# Designing a nanobody against pyridoxamine 5-phosphate oxidase

The target is pyridoxamine 5-phosphate oxidase from Microbacteriaceae.

Target sequence: MNAAIRAASPDTSVLTGPDCWELLRGADLARLAVVTPDGADILPVNYVVDAETLVFRTAPGQKLRELTAEPRVALEVDGVMGSMRWSVVVRGVAHRLDRDDEIEASGVLALVPANPAPKHNFVRVEPGRVSGRRFPTQR

Starting nanobody, numbered sequentially along the chain: QVQLQESGGGLVQPGGSLRLSCAASGSDFIFRYMGWYRQAPGKQRELVAAILRSGLAFYADSVKGRFTISRDNAKNTVYLQMNSLKPEDTAVYYCTASRGNNLSAYWGQGTQVTVSS

Backbone model:
Amino acid sequence: MNAAIRAASPDTSVLTGPDCWELLRGADLARLAVVTPDGADILPVNYVVDAETLVFRTAPGQKLRELTAEPRVALEVDGVMGSMRWSVVVRGVAHRLDRDDEIEASGVLALVPANPAPKHNFVRVEPGRVSGRRFPTQR
Amino acid sequence: QVQLQESGGGLVQPGGSLRLSCAASGSDFIFRYMGWYRQAPGKQRELVAAILRSGLAFYADSVKGRFTISRDNAKNTVYLQMNSLKPEDTAVYYCTASRGNNLSAYWGQGTQVTVSS
Repeated sequence: MNAAIRAASPDTSVLTGPDCWELLRGADLARLAVVTPDGADILPVNYVVDAETLVFRTAPGQKLRELTAEPRVALEVDGVMGSMRWSVVVRGVAHRLDRDDEIEASGVLALVPANPAPKHNFVRVEPGRVSGRRFPTQR
Repeated sequence: QVQLQESGGGLVQPGGSLRLSCAASGSDFIFRYMGWYRQAPGKQRELVAAILRSGLAFYADSVKGRFTISRDNAKNTVYLQMNSLKPEDTAVYYCTASRGNNLSAYWGQGTQVTVSS
């Protein structure tokens, strides 16, 4: 009786911090979760990794104000490699980059056209917790 | 300028083993991703295994438990140990390497692996 029930086990494993950062450095699209007065919101952002932070750009306006008002955010990045899917979640605190030298040093300008006009805001997420999992894409 | 050179392919009997190697030359950086794809005649190219700079490895279901990918970052070289080979593993095996985000992957010329009685 019990043998058939016990034939399957989860094919998940917890990724180490270094593995999470290697996966983050190899990707470029995150889903950013923010808290707004109307509840939670999710939007796609292109990002770069600078040391152990993530940096992305956002348009001026409401989204920047929402991040300033509630800077605790999460980013999720995922992908497929072979028969495995992976997912990394970064929980952290967002802040606007104000200085041109800081923006340039972050590498985030690679996300904009050559010779960009500074009509965009740049945001750094300082991570508090990074966690990741890998699991099979199918049986 | 970057070149990937595979070696270690050949003819082997079912149940046998081969070890593929791929050395990258012409770069002064360590690739973020290195891996192996294979293509059998009339089939689409498929990922066999990939390995990150940290050593984290990913495998296709069809090879899991039989193949082991590894890398030597100092030599910019990736290896594929292929055990318990089956006729279905017959293909041209291609080495690939990438620096990561927004960068094209580099590809080797391929090495033939034939598993036949």

All structures and outcomes here are computed predictions, and none has been confirmed by experiment.

## Design 1

If the binder is tested with Y to F at position 33 in CDR1 and N to T at position 102 in CDR3, it should come out behind the baseline, which is the starting nanobody. The first mutation removes a hydroxyl group, and the second replaces an amide with a branched alcohol. Neither sequence has a reliable modelled placement on the target, so contacts cannot explain the decline.

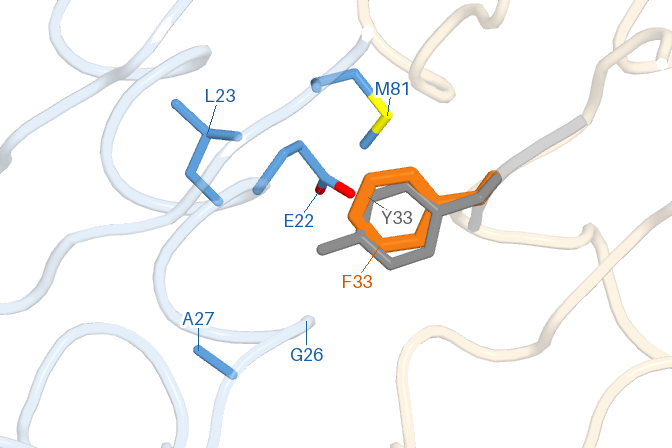
Y to F at position 33 with target E22, L23 and M81; in close-ups the old side chain is gray, the new one orange and target residues blue. In every panel, a dashed line is a polar contact in that particular model; the text goes by what most predictions agree on, which may be fewer bonds.

## Design 2

Binding after L to D at position 52 in CDR2 and N to H at position 101 in CDR3 is predicted to be weaker. The pair exchanges a hydrophobic side chain for an acid and an amide for an imidazole ring. The binding mode remains uncertain, and neither mutation can be singled out as the cause.

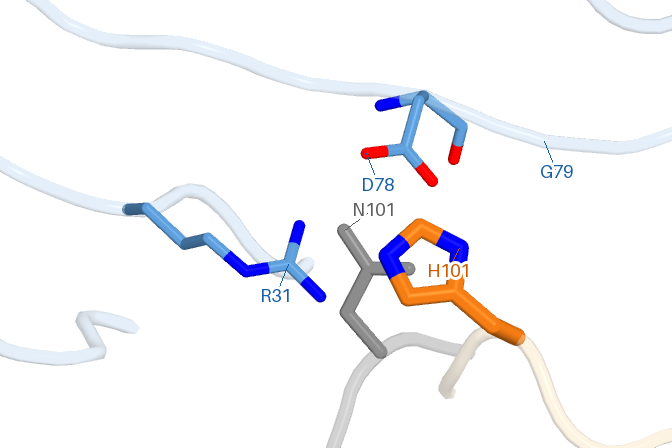
N to H at position 101 with target R31, D78 and G79, the old binder overlaid on the new pose.

## Design 3

Predicted affinity following L to Y at position 56 in CDR2 decreases relative to the baseline. Tyrosine is bulkier and more polar than leucine, but without a dependable pose, the loss cannot be traced to either property.

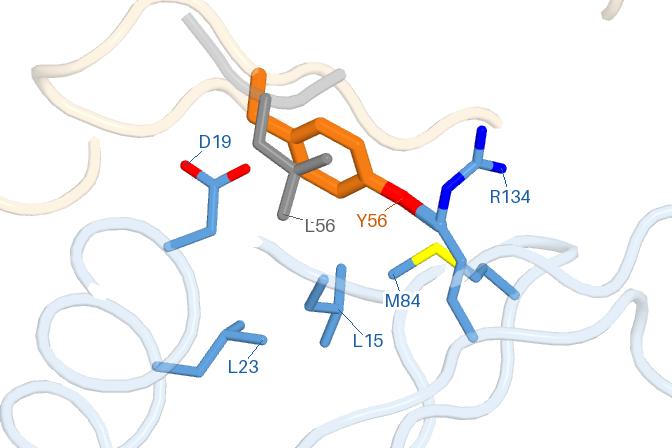
L to Y at position 56 with target L15, D19 and M84.

## Design 4

With R to E at position 32 in CDR1 and Y to N at position 59 in CDR2, the binder should test behind the baseline. One mutation reverses a charge and the other removes an aromatic ring. There are still no trustworthy contacts to account for the result.

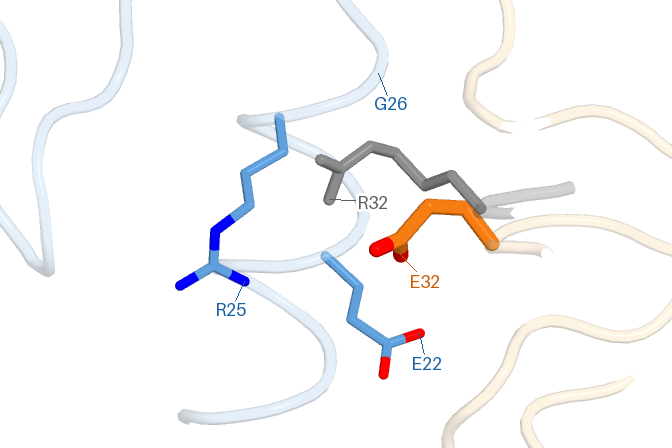
R to E at position 32 with target E22, R25 and G26.

## Design 5

Binding after L to Y at position 52 and A to T at position 57, both in CDR2, is expected to be about the same. Both side chains grow and gain a hydroxyl group. A tie between two designs that lack a settled pose says little about what either position tolerates, and the baseline stands.

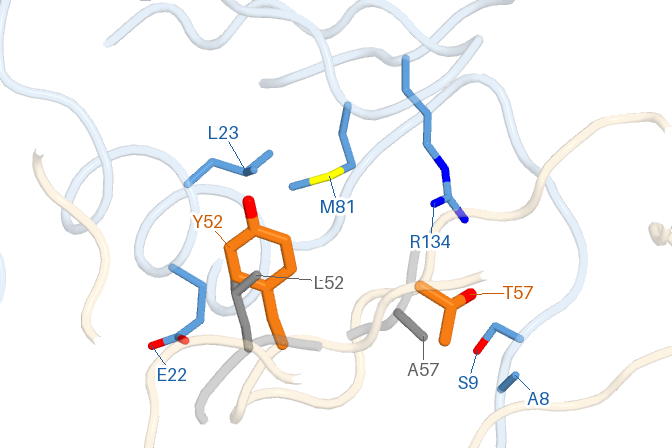
L to Y at position 52 and A to T at position 57 with target E22, L23, M81 and R134.

## Design 6

Following R to V at position 53 in CDR2 and G to L at position 100 in CDR3, predicted affinity is roughly maintained. The binder's V53 grazes target E22, and its L100 brushes target G26. Such marginal contacts apparently add little, and the starting nanobody remains the baseline.

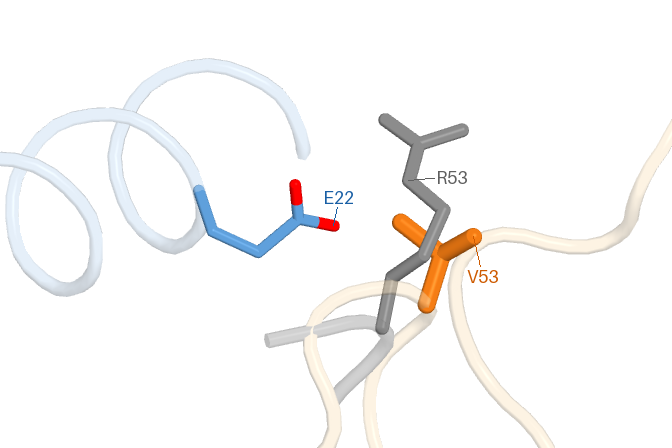
R to V at position 53 with target E22.

## Design 7

If L to G at position 52 is tested alone, it should fall behind the baseline. Glycine removes the side chain and makes the backbone more flexible. Either change could matter, but the pose is too uncertain to tell.

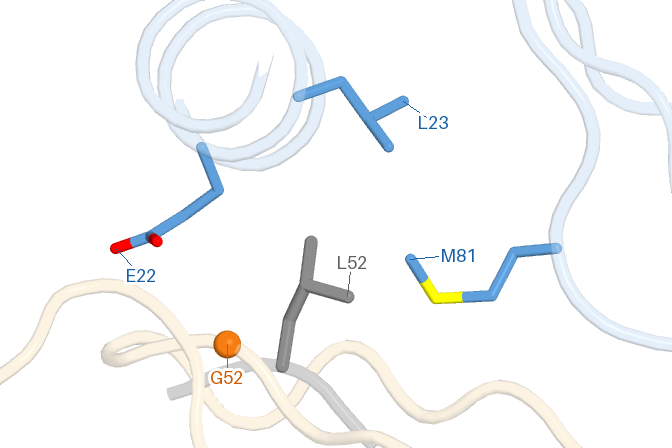
L to G at position 52 with target E22, L23 and M81.

## Design 8

Binding after R to Q at position 32 is predicted to be stronger. The nanobody now adopts a well-defined pose, in which its Q32 forms a hydrogen bond to the backbone of E22 in a target helix. A neutral amide suits such a backbone partner, although with no reliable earlier pose, it is unclear whether this bond causes the gain. This design becomes the baseline.

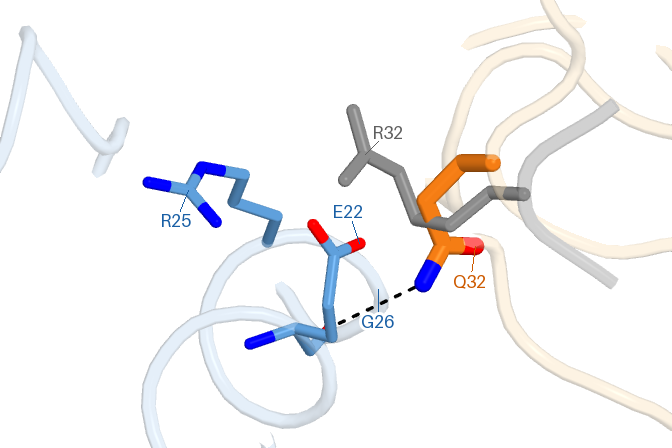
R to Q at position 32 with target E22, R25 and G26.

## Design 9

Predicted affinity following L to I at position 52 and R to K at position 53 decreases sharply. In the baseline, the binder's L52 rests against target E22 and L23, while its R53 lies along E22 and forms a salt bridge with it. With both mutations, the defined pose is lost.

The substitutions look conservative, but isoleucine branches closer to the backbone than leucine, and lysine lacks the flat guanidinium group of arginine. Shape may therefore matter here alongside hydrophobicity and charge, though the two effects cannot be separated.

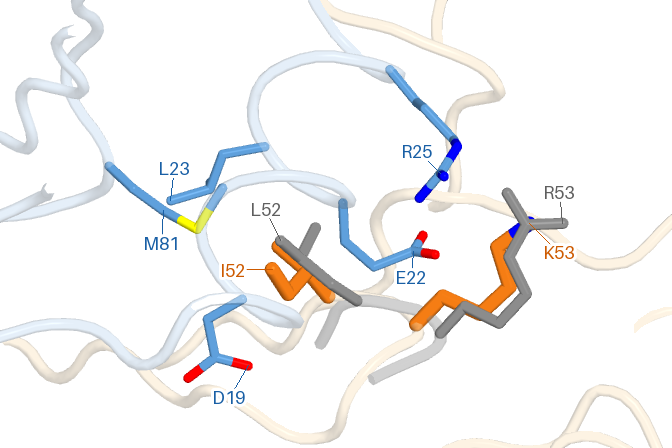
L to I at position 52 and R to K at position 53 with target E22, L23 and M81.

## Design 10

If S to T at position 54 in CDR2 is tested, it should come out ahead of the baseline. The binder's S54 forms a hydrogen bond to target D19. T54 keeps that bond and also packs against P18 and E22 on the same helix. The extra methyl group probably adds contact surface without sacrificing the useful hydroxyl. The mutation joins Q32 in the baseline.

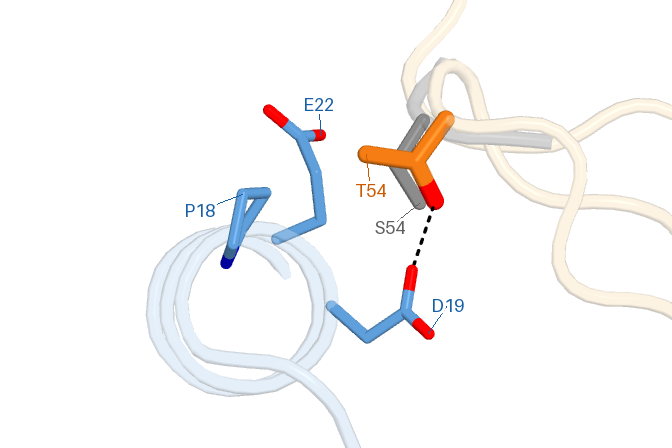
S to T at position 54 with target P18, D19 and E22.

## Design 11

Binding after F to W at position 58 in CDR2 is predicted to be about the same. The binder's F58 contacts target M81, M84 and W86, whereas the larger W58 keeps only the methionines, and the pose shifts. Binder L52 gains contact with target M81, but binder L47 and A50 lose it, and T54 leaves target P18. The bigger ring seems to rearrange the packing without improving it, so F58 stays.

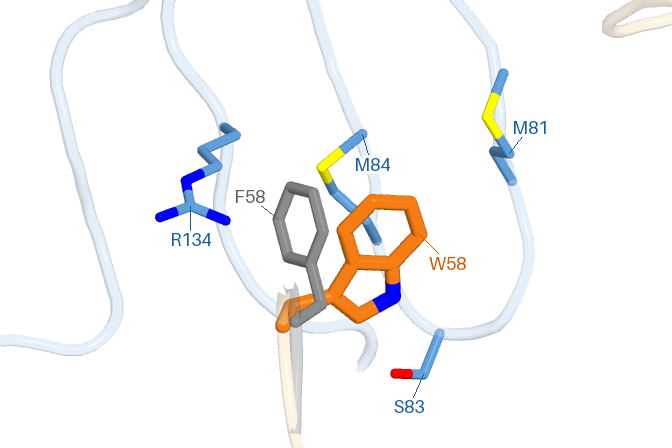
F to W at position 58 with target M81, S83 and M84, the old binder overlaid on the new pose.

## Design 12

Following Q to R at position 32, predicted affinity is roughly maintained. The restored arginine gives up glutamine's hydrogen bond to the backbone of target E22, forms a salt bridge with that residue's side chain and leans on target R25. These exchanges appear to balance, and the baseline keeps Q32.

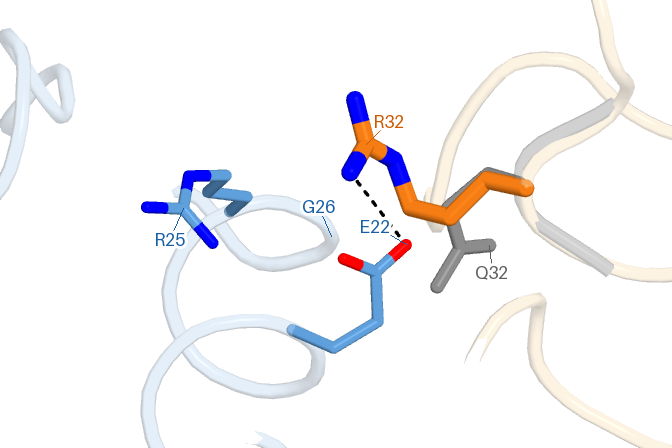
Q to R at position 32 with target E22, R25 and G26, the old binder overlaid on the new pose.

## Design 13

With Y to V at position 33 and F to D at position 58, the binder should test ahead of the baseline. Its Y33 has no consistent target contact, whereas the smaller V33 packs against target M81. At position 58, aromatic packing on target M81, M84 and W86 gives way to a polar arrangement. D58 lies against target S83 and M84, forming hydrogen bonds to both backbones and to the S83 side chain.

The pose shifts, moving the binder's framework residue L47 from target M81 to G82 and S83. Binder Q32 gains packing on target E22, while T54 and L56 lose contact with target P18 and L15, respectively. Valine plausibly suits the nonpolar methionine and aspartate the exposed backbone, but neither can be credited alone. Both enter the baseline.

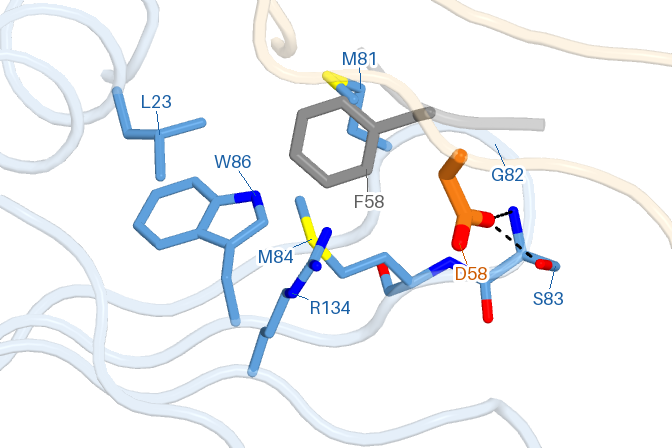
F to D at position 58 with target M81, S83, M84 and R134.

## Design 14

Binding after L to D at position 52 is predicted to be weaker. The binder's L52 packs against target E22, L23 and M81, and D52 trades all of this for a salt bridge with target R134. As the pose shifts, binder Q32 moves from target E22 to L23 and G26, and binder L47 loses target G82. The new charge pair apparently fails to repay the lost packing, so L52 stays.

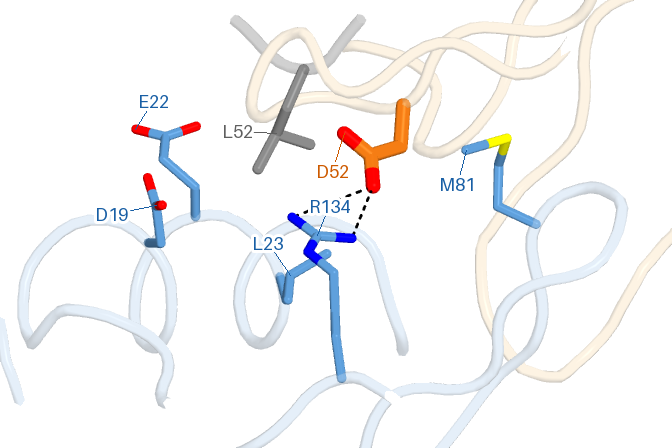
L to D at position 52 with target E22, L23, M81 and R134.

## Design 15

Predicted affinity following N to V at position 101 decreases. The binder's N101 shares a backbone-to-backbone hydrogen bond with target G26. V101 packs against target G26 and W86 instead, and the neighboring binder N102 loses its hydrogen bond to target D28. Valine still has the same backbone groups, so its branched side chain may be displacing the loop. The baseline keeps N101.

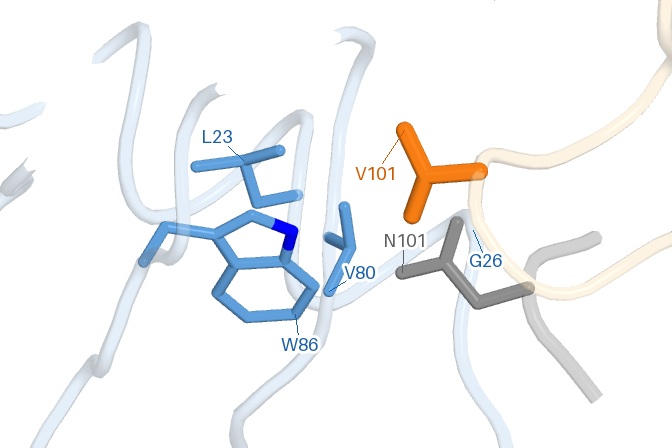
N to V at position 101 with target L23, G26 and W86.

## Design 16

If D to H at position 58 is tested, it should come out far behind the baseline. The binder's D58 hydrogen bonds with target S83 and M84, and with H58 there is no longer a dependable pose. Histidine probably cannot reproduce the carboxylate's bonds. Bulk alone is an incomplete explanation, since phenylalanine and tryptophan both fit here when position 33 is tyrosine. D58 is retained.

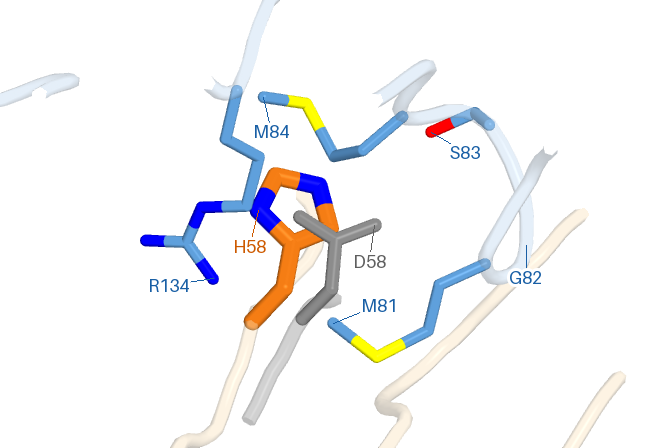
D to H at position 58 with target S83, M84 and R134.

## Design 17

Binding after L to Y at position 52 is predicted to be much weaker. Leucine's packing on target E22, L23 and M81 disappears along with the defined pose, suggesting that the large ring does not fit this site. The same mutation is part of a tie in design 5, but that baseline has no settled interface to lose. L52 remains.

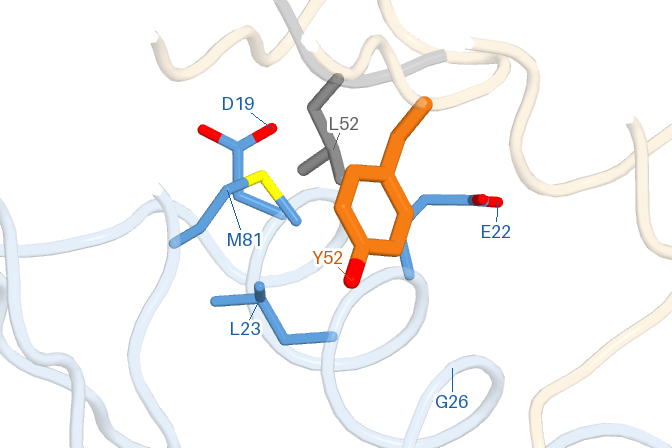
L to Y at position 52 with target E22, L23 and M81.

## Design 18

Following Q to R at position 32 in the current baseline, predicted affinity increases. The binder's Q32 touches target E22 and bonds to its backbone. R32 forms a salt bridge with E22, packs against target R25 and adds a hydrogen bond to the R25 backbone.

Elsewhere in the binder, T54 and L56 regain target P18 and L15, and N101 gains a hydrogen bond to the backbone of target L23, although N102 loses its bond to target D28. This mutation only ties in design 12, so the pose that comes with V33 and D58 probably positions arginine more favorably. R32 is carried forward.

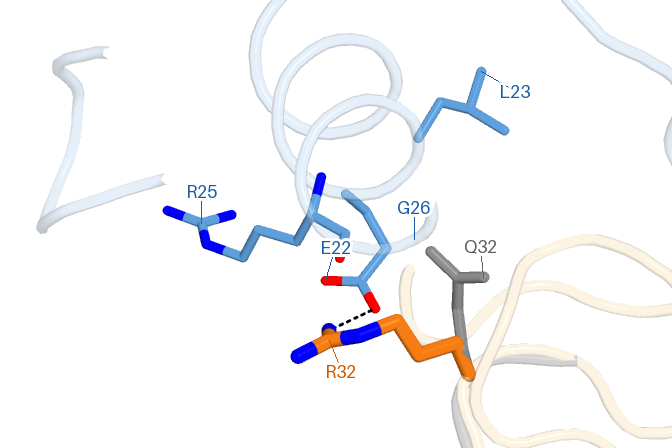
Q to R at position 32 with target E22, L23, R25 and G26.

## What the target wants from a binder

Design 18 is the best overall, with a confidently modelled interface and far stronger predicted binding than the start. It carries Y to V at position 33, S to T at position 54 and F to D at position 58, while position 32 has returned to arginine.

Final sequence: QVQLQESGGGLVQPGGSLRLSCAASGSDFIFRVMGWYRQAPGKQRELVAAILRTGLADYADSVKGRFTISRDNAKNTVYLQMNSLKPEDTAVYYCTASRGNNLSAYWGQGTQVTVSS

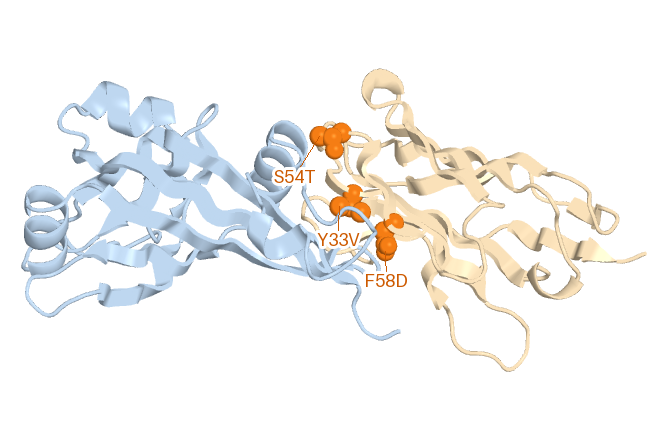
The final complex, with the target in pale blue, the binder in pale orange and side chains that differ from the start as orange spheres.

Along the target helix from P18 to G26, the predictions favor positive charge and close packing. Binder R32 and R53 both form salt bridges with target E22, although the advantage of R32 depends on the rest of the binder. Position 54 favors threonine, which bonds to target D19 while packing against the helix. Position 101 favors asparagine, which bonds to the backbone of target L23 and G26.

Around target L23 and M81, the predictions favor aliphatic side chains of modest size: leucine at binder position 52, with valine at 33 also touching M81. Binder L47 and L56 extend the packing to target G82 and S83, and to L15 and D19, respectively. Alongside V33, position 58 favors aspartate, which in the final model bonds to target S83 and forms a salt bridge with R134, a residue also held by the backbone of binder A57.

The predictions argue against glycine, aspartate or tyrosine at binder position 52, histidine at 58, valine at 101, and the seemingly mild pairing of isoleucine at 52 with lysine at 53.